The surface that the nanobody covered on its target, a DUF1572 family protein from Paenibacillus, was made up of helical stretches and adjoining loops, with leucines and valines lying among charged and polar side chains. All structures here were modelled, so every effect on binding is a prediction and none a measurement. Residues are numbered sequentially along each chain, without an antibody numbering scheme.

Target: MKYEFHREWLTKKFEEIRRRLLKAIDQLNEQQLNWVPSASVQSIPSILRHIEDNIMIRVRNSILLEELACDRRSLLEQAHMTKEEAIDLVDRNMLLIINVLNDVSDETLEQLQEVRGKLRSNLDMLHQCAAHYSEHMGQVFYLAKLSLGDSYHTTSV

Starting nanobody: QVQLVESGGGLVQAGGSLRLSCAASGITIKDSMLAWYRQDPGKQRALVARIFTKGSAYYDDSVKGRFTISRDNAKNTVHLQMNSLKPEDTAVYYCNAFNLKAQRNYWGQGTQVTVSS

Computed backbone of the complex, before any changes:
């Protein structure tokens, strides 16, 4: 298999993102989880919905060729979640990417898609996803740390 | 020619169960990711559940814990067990196969599920 190293690396990365997001969310009560710092700052639920929307576009639509849903959420909409909903969102979306990554053929990974006027392979785009969601994971950690202060436990390990 | 044929839809009272079945011909489903979608009037089809080639499943949040997708590669069929049905589950349900070799989606014609209160 031509891309065994890449599939393994990406799988480990998405598993890390899943685990670390869950560890951060687990430390919060629902009030802290749903805290909206200001009108200009996305809450943790809004960040999680953004990740889900990105996966819908980059993976479900672009790789699996699924039709996009008509009702996309505005990035300005505040989302509210229970802890169970947030945990489930993280689990189902990260496991979706991992399953897609391991089901698709090498030829599907090599296929090109157009992203903002440039051609990118699906494999390149999956690496972009890992980087993009890691950025958002950092935002989630920072918000959790602001809420918890000295009680915050780091998610790395 | 590829065909997906759904069965098992119908009318059921809230809290009841239905089992949808989809028989495939013209493709071998072992080479496909399989899914069930629903369509509400005036909207595009929305994913309800997907099952990957190795048997892992993905569920929309609204049906997790109530619905179970399964595949039978030997019989070339996919199923959706729908438990604890709610009026909000009323829709036309479509069988879908994304064939990995063809890199193409195939669709059934749909089956109506109606859940009365």
């Amino acid at each position: 298999m031509k891309y065994e190293f890449h599939r393994e690396w990406l799988t480990k990365k998405f598993e890390e993102i899943r685990r670390r997001l869950l560890k951060a969310i687990d430390q919060l009560n629902e009030q802290q989880l749903n805290w909206v710092p200001s009108a200009s700052v996305q809450s943790i639920p809004s960040i999680l919905r953004h990740i889900e929307d990105n996966i819908m576009i980059r993976v479900r639509n672009s790789i699996l060729l699924e039709e996009l849903a008509c009702d996309r959420r505005s990035l300005l909409e505040q989302a509210h979640m229970t802890k169970e909903e947030a945990i489930d969102l993280v689990d189902r979306n990260m496991l979706l990417i991992i399953n897609v990554l391991n089901d698709v053929s090498d030829e599907t990974l090599e296929q090109l898609q157009e992203v903002r006027g440039k051609l990118r392979s699906n494999l390149d785009m999956l690496h972009q996803c890992a980087a993009h969601y890691s950025e958002h994971m950092g935002q989630v950690f920072y918000l959790a740390k602001l809420s918890l202060g000295d009680s915050y436990h780091t998610t790395s390990v | 020619q590829v065909q997906l044929v759904e069965s098992g839809g119908g009318l059921v009272q809230a809290g009841g169960s239905l089992r949808l079945s989809c028989a495939a011909s013209g493709i071998t489903i072992k080479d496909s990711m399989l899914a069930w979608y629903r369509q509400d009037p005036g909207k595009q089809r929305a994913l309800v559940a997907r099952i990957f080639t190795k048997g892992s499943a993905y569920y929309d949040d609204s049906v997790k814990g109530r619905f179970t997708i399964s595949r039978d590669n030997a019989k070339n069929t996919v199923h959706l067990q729908m438990n604890s049905l709610k009026p909000e589950d009323t829709a036309v349900y479509y069988c879908n196969a994304f064939n990995l070799k063809a890199q193409r989606n195939y669709w059934g014609q749909g089956t109506q599920v109606t859940v009365s209160s």

In the starting model, CDR2 lay across the target's Arg92, Leu96, Asn99, Val100 and Asp103, while CDR3 reached Leu64, Leu65 and Thr108. The framework added salt bridges, including Asp61 to the target's Arg92 and Lys64 to its Asp88. Each mutant was built on the baseline, meaning the best design so far, and compared with it.

The first mutant, M33I with F98Y, was favored by the calculation. In CDR1, Ile33 kept methionine's contact with the target's Asp103 but lost that with Leu64. In CDR3, Phe98 had touched only the target's Leu65, whereas Tyr98 also covered Leu64 and hydrogen-bonded to the backbone of Ile63. The binder's Leu100 gained contact with the target's Val104, and its Arg50 came near the like-charged Arg60. Broader coverage of the leucines may have helped, but neither swap could be credited alone. Both entered the baseline.

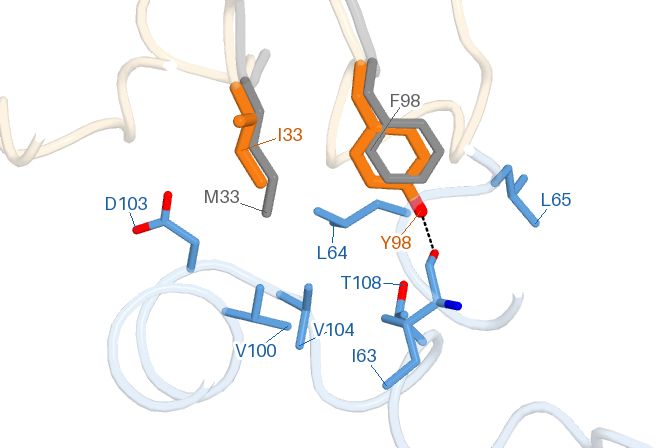
M33I and F98Y near the target's Ile63, Leu64, Leu65 and Asp103, with old side chains in gray, new ones in orange and target residues in blue. These views use one predicted model apiece and draw its polar contacts as dashes; the text counts only contacts that most of the models share.

With R50G and Y58F in CDR2, predicted affinity was far lower. Arg50 had formed a salt bridge with the target's Glu66 and rested against Leu64, while Tyr58 had hydrogen-bonded to Arg60 and lain against Arg92 and Leu96. Glycine and phenylalanine cannot make those polar links, and the mutant could not be placed reliably.

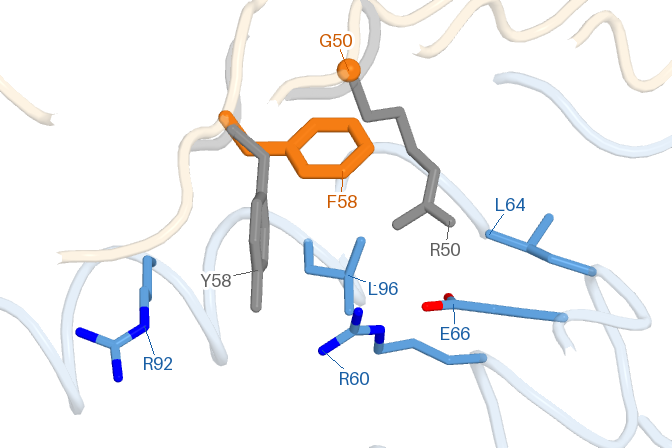
R50G and Y58F laid onto the baseline pose, near the target's Arg60, Glu66 and Leu96.

Pairing R50T with S56Q left the design far behind in the prediction, with no dependable binding position. Threonine lacks the charge to pair with the target's Glu66, and glutamine lengthened a CDR2 side chain that had hydrogen-bonded to the target's Asn99. Either could have been responsible.

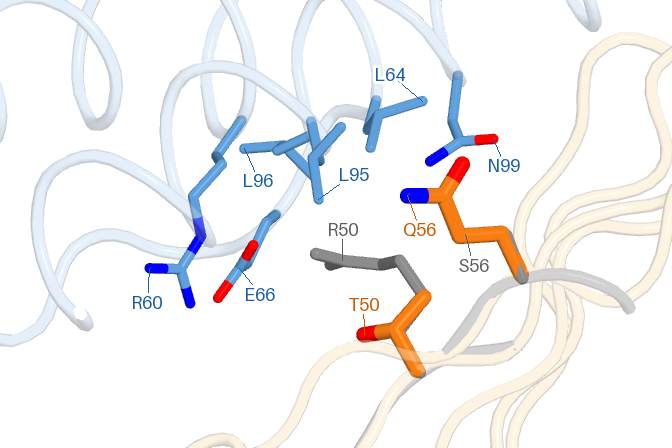
R50T and S56Q laid onto the baseline pose, near the target's Glu66 and Asn99.

The CDR3 swaps Q103A and R104Q made the modelled interaction much stronger. Gln103 had lain against the target's Glu107 and Thr108 and hydrogen-bonded to Gln111, whereas alanine only grazed Leu65, Thr108 and Gln111. Neither residue at binder position 104 held a lasting contact. The contacts did not explain the gain, and both swaps were carried forward.

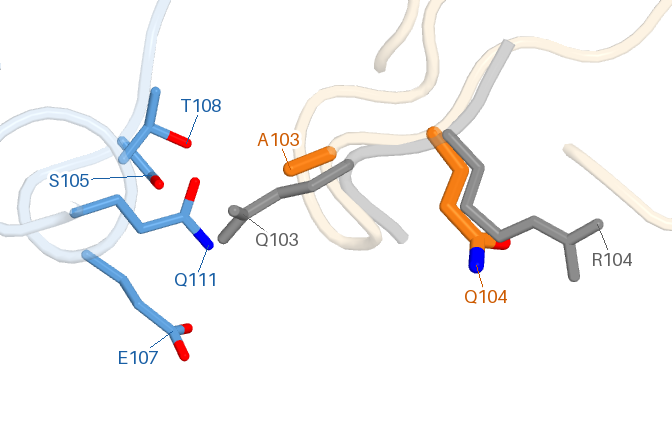
Q103A and R104Q beside the target's Glu107, Thr108 and Gln111.

F52V with Y58E was strongly disfavored by the calculation. Phe52, in CDR2, had covered the target's Asn99, Val100 and Asp103, and Tyr58 had met Arg60, Arg92 and Leu96. No convincing complex emerged. Although glutamate might seem suited to the arginines, the pair removed two rings and introduced a charge near Leu96, plausibly at the cost of nonpolar contact.

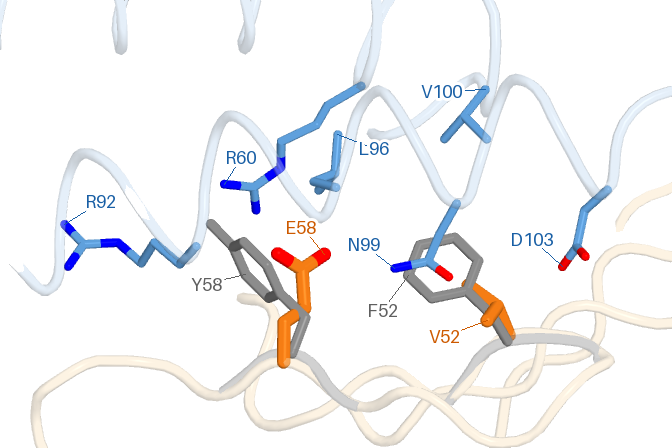
F52V and Y58E laid onto the baseline pose, near the target's Arg60, Arg92, Leu96 and Val100.

Y58W, tested alone, lowered predicted affinity. Tryptophan kept contact with the target's Arg92 but gave up Arg60 and Leu96. The binder's Tyr37 also lost touch with the target's Glu66, as did its Arg50 with Leu64. The larger ring apparently fitted this site less well.

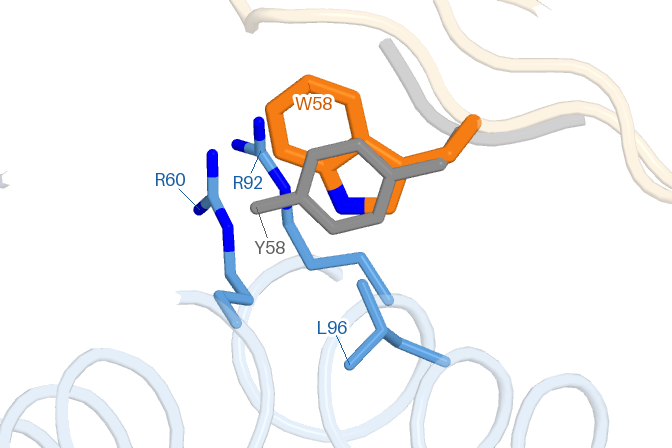
Y58W beside the target's Arg60, Arg92 and Leu96.

The mutant carrying Y58F and L100Y came out far behind in the prediction, and its placement was uncertain. Phenylalanine removed the hydroxyl that had bonded to the target's Arg60, while tyrosine enlarged a CDR3 residue that had sat against the target's Asp103 and Val104. Crowding there was possible, but the two effects could not be separated.

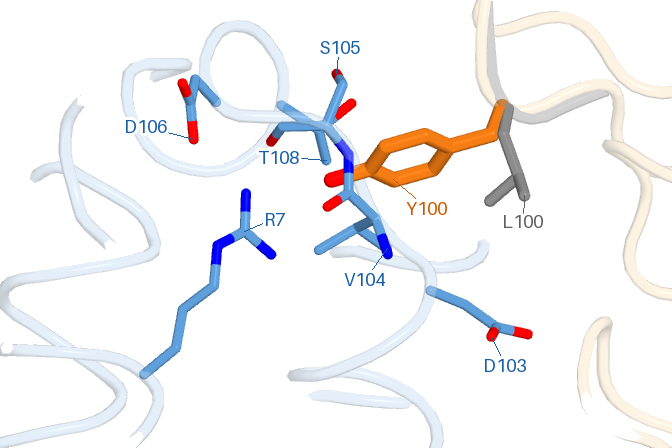
L100Y laid onto the baseline pose, near the target's Asp103 and Val104.

For Y98M alone, the modelled interaction was much weaker. Tyr98 had covered the target's Leu64 and Leu65 and bonded to the Ile63 backbone, and methionine yielded no trustworthy pose. This suggested that a flexible hydrophobic chain could not stand in for a flat, rigid ring.

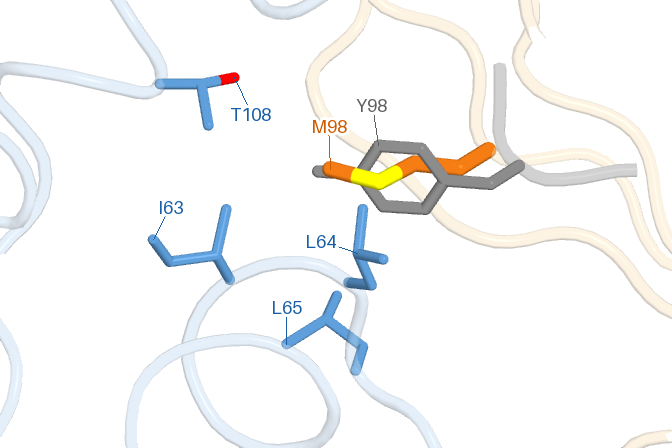
Y98M beside the target's Ile63, Leu64 and Leu65.

Predicted affinity fell steeply with S56Q and Y98T. The mutant altered the binder's hydrogen-bond partner for the target's Asn99 and removed the ring over Leu64 and Leu65, and the model found no secure arrangement. This agreed with a need for an aromatic residue at binder position 98, though S56Q may have contributed.

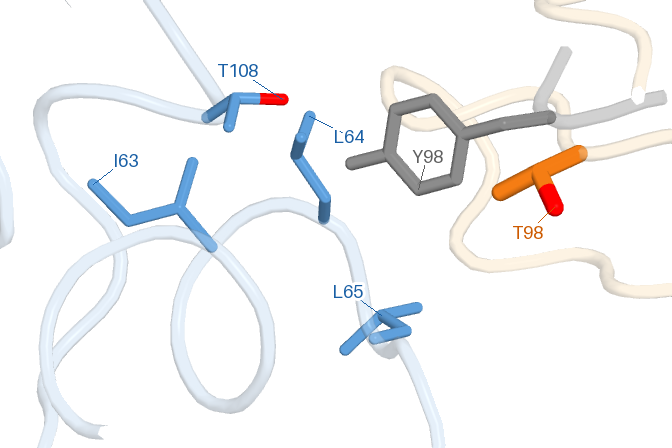
Y98T beside the target's Ile63, Leu64 and Leu65.

The calculation heavily disfavored S56R combined with L100T. The nanobody took up a different pose, in which Arg56, in place of serine's bond to the target's Asn99, formed a salt bridge with Glu4, bonded to the Asn102 backbone and lay against the like-charged Arg7. Thr100 merely brushed the target's Asn99, where leucine had met Asp103 and Val104. The new polar links evidently did not compensate for the original fit.

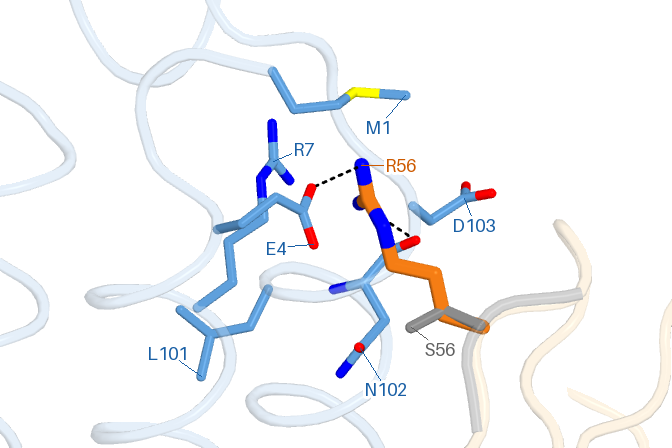
S56R near the target's Glu4, Arg7 and Asn102, with the old binder laid onto the new pose.

T53L together with Y58F also gave a far lower predicted affinity. Thr53, in CDR2, had hydrogen-bonded to the target's Asp103 through both backbone and side chain. Leucine, which has no hydroxyl to offer a carboxylate, made only glancing contact with Asn99 and Asp103. The pose changed, carrying Phe58 to the target's Thr11, Lys12 and Glu15. Y58F was never tested alone, so its share remained unknown.

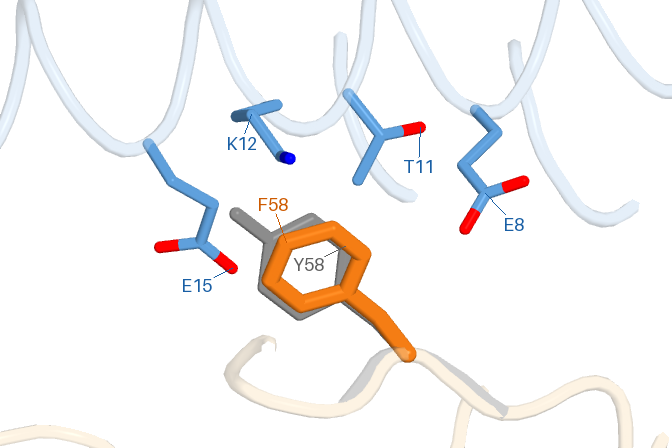
Y58F near the target's Thr11, Lys12 and Glu15, with the old binder laid onto the new pose.

With F52W and Y58S, the modelled interaction weakened. Trp52 kept phenylalanine's partners and added the target's Leu96, but Ser58 held none of tyrosine's contacts. The binder's Asn105 gained a bond to the backbone of the target's Leu65, while its Tyr37 and Arg50 lost their close fit against Glu66 and Leu64, respectively. Serine may have been too small, although tryptophan could also have carried a cost.

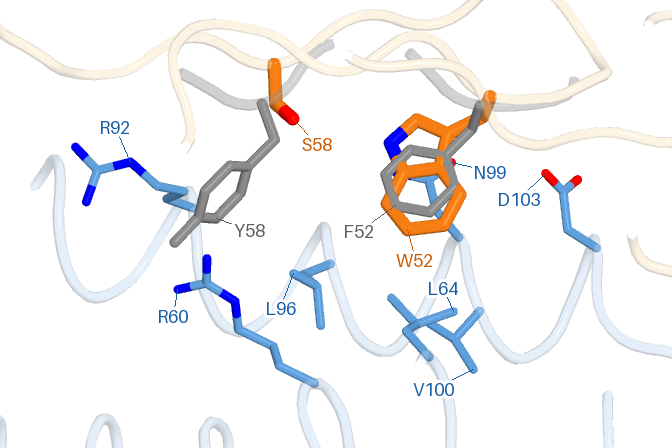
F52W and Y58S among the target's Arg60, Arg92, Leu96, Asn99 and Val100.

The single swap F52Y came out far behind in the prediction. In an altered pose, Tyr52 lay against the target's Thr11, Ile98 and Asn102 and hydrogen-bonded to Glu15, abandoning Asn99, Val100 and Asp103. Since only a hydroxyl had been added, the original site probably accommodated a polar ring tip poorly.

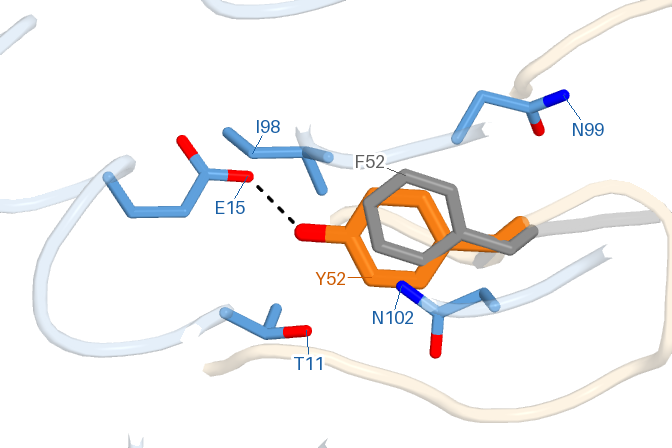
F52Y near the target's Thr11, Glu15, Ile98 and Asn102, with the old binder laid onto the new pose.

Y58L by itself raised predicted affinity. Leucine gave up tyrosine's contacts with the target's Arg60 and Arg92, hydrogen bond included, and settled against Leu95 and Leu96. The binder's Arg50 again lost contact with the target's Leu64. A branched aliphatic side chain seemed to match the helical leucines well enough to outweigh these losses, and the mutant became the baseline.

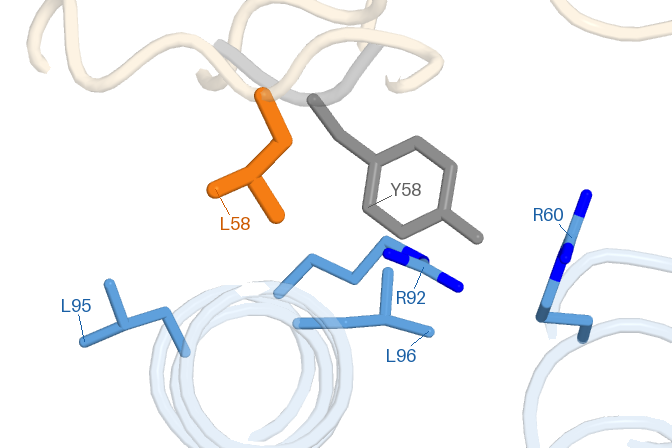
Y58L beside the target's Arg60, Arg92, Leu95 and Leu96.

F52M with the reversion A103Q was strongly disfavored by the calculation and gave no reliable complex. Phe52 had by then spanned the target's Leu96, Asn99, Val100 and Asp103, while the binder's Ala103 only skimmed Leu65 and Thr108. Loss of the ring was a plausible cause, but the mutant also undid half of an earlier favorable pair.

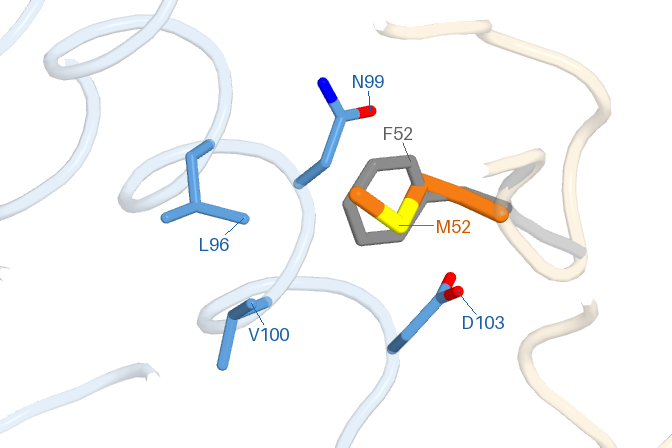
F52M laid onto the baseline pose, near the target's Leu96, Asn99, Val100 and Asp103.

Combining F52K and L58Y made the modelled interaction far weaker, and the pose was left unresolved. Lysine brought a charge to the site beside the target's Leu96 and Val100, with no evident rescue from nearby Asp103. Tyrosine replaced the leucine that had fitted against the target's Leu95 and Leu96. Both swaps probably impaired the same nonpolar contact area.

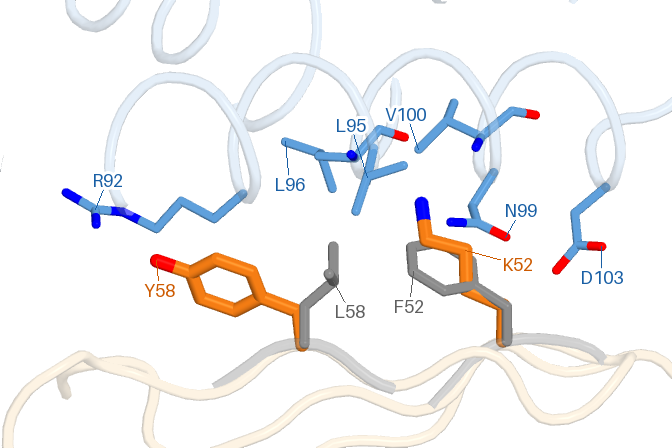
F52K and L58Y laid onto the baseline pose, near the target's Leu95, Leu96, Val100 and Asp103.

Y98F with K101R left predicted affinity essentially unchanged. Phe98 lost the hydrogen bond to the backbone of the target's Ile63 but still covered Leu64 and Leu65. Neither residue at binder position 101, in CDR3, engaged the target consistently, and the binder's Tyr37 gained a hydrogen bond to the target's Glu66. The ring at position 98 thus appeared to matter more than its hydroxyl. The baseline was retained.

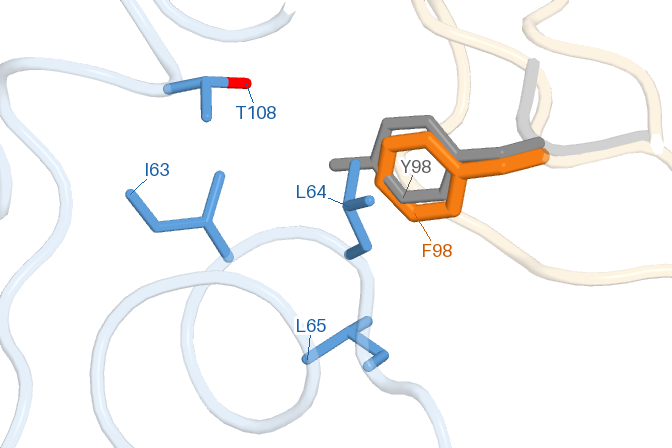
Y98F beside the target's Ile63, Leu64 and Leu65.

The best design overall carried M33I, Y58L, F98Y, Q103A and R104Q. Its interface was modelled with confidence, and it came out far ahead of the starting nanobody in the prediction.

Final nanobody: QVQLVESGGGLVQAGGSLRLSCAASGITIKDSILAWYRQDPGKQRALVARIFTKGSALYDDSVKGRFTISRDNAKNTVHLQMNSLKPEDTAVYYCNAYNLKAAQNYWGQGTQVTVSS

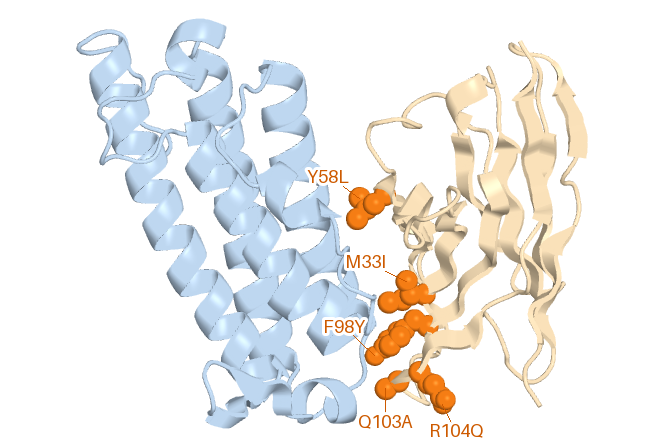
The whole final complex, with the target in pale blue, the binder in pale orange and the side chains that differ from the start as orange spheres.

Taken together, the predictions favored a binder that covered two nonpolar patches of this target. On the helix bearing Leu95, Leu96 and Val100, they favored phenylalanine at binder position 52 and leucine at 58. Over the target's Leu64 and Leu65, they favored an aromatic ring at binder position 98, either tyrosine or phenylalanine. The binder's Ala103 and Gln104 were favored as a pair, for reasons the contacts did not reveal.

Around these, the preferred model kept the binder's Arg50 paired with the target's Glu66, the small hydroxyl-bearing Thr53 and Ser56 bonded to Asp103 and Asn99, and Leu100 against Asp103 and Val104. These binder residues were replaced only in double mutants, always with a predicted loss, so their individual importance was less certain. The framework salt bridges to the target's Asp88 and Arg92 persisted but were untested. The clearest swaps to avoid, each disfavored on its own in the calculation, were tyrosine at binder position 52, tryptophan at 58 and methionine at 98.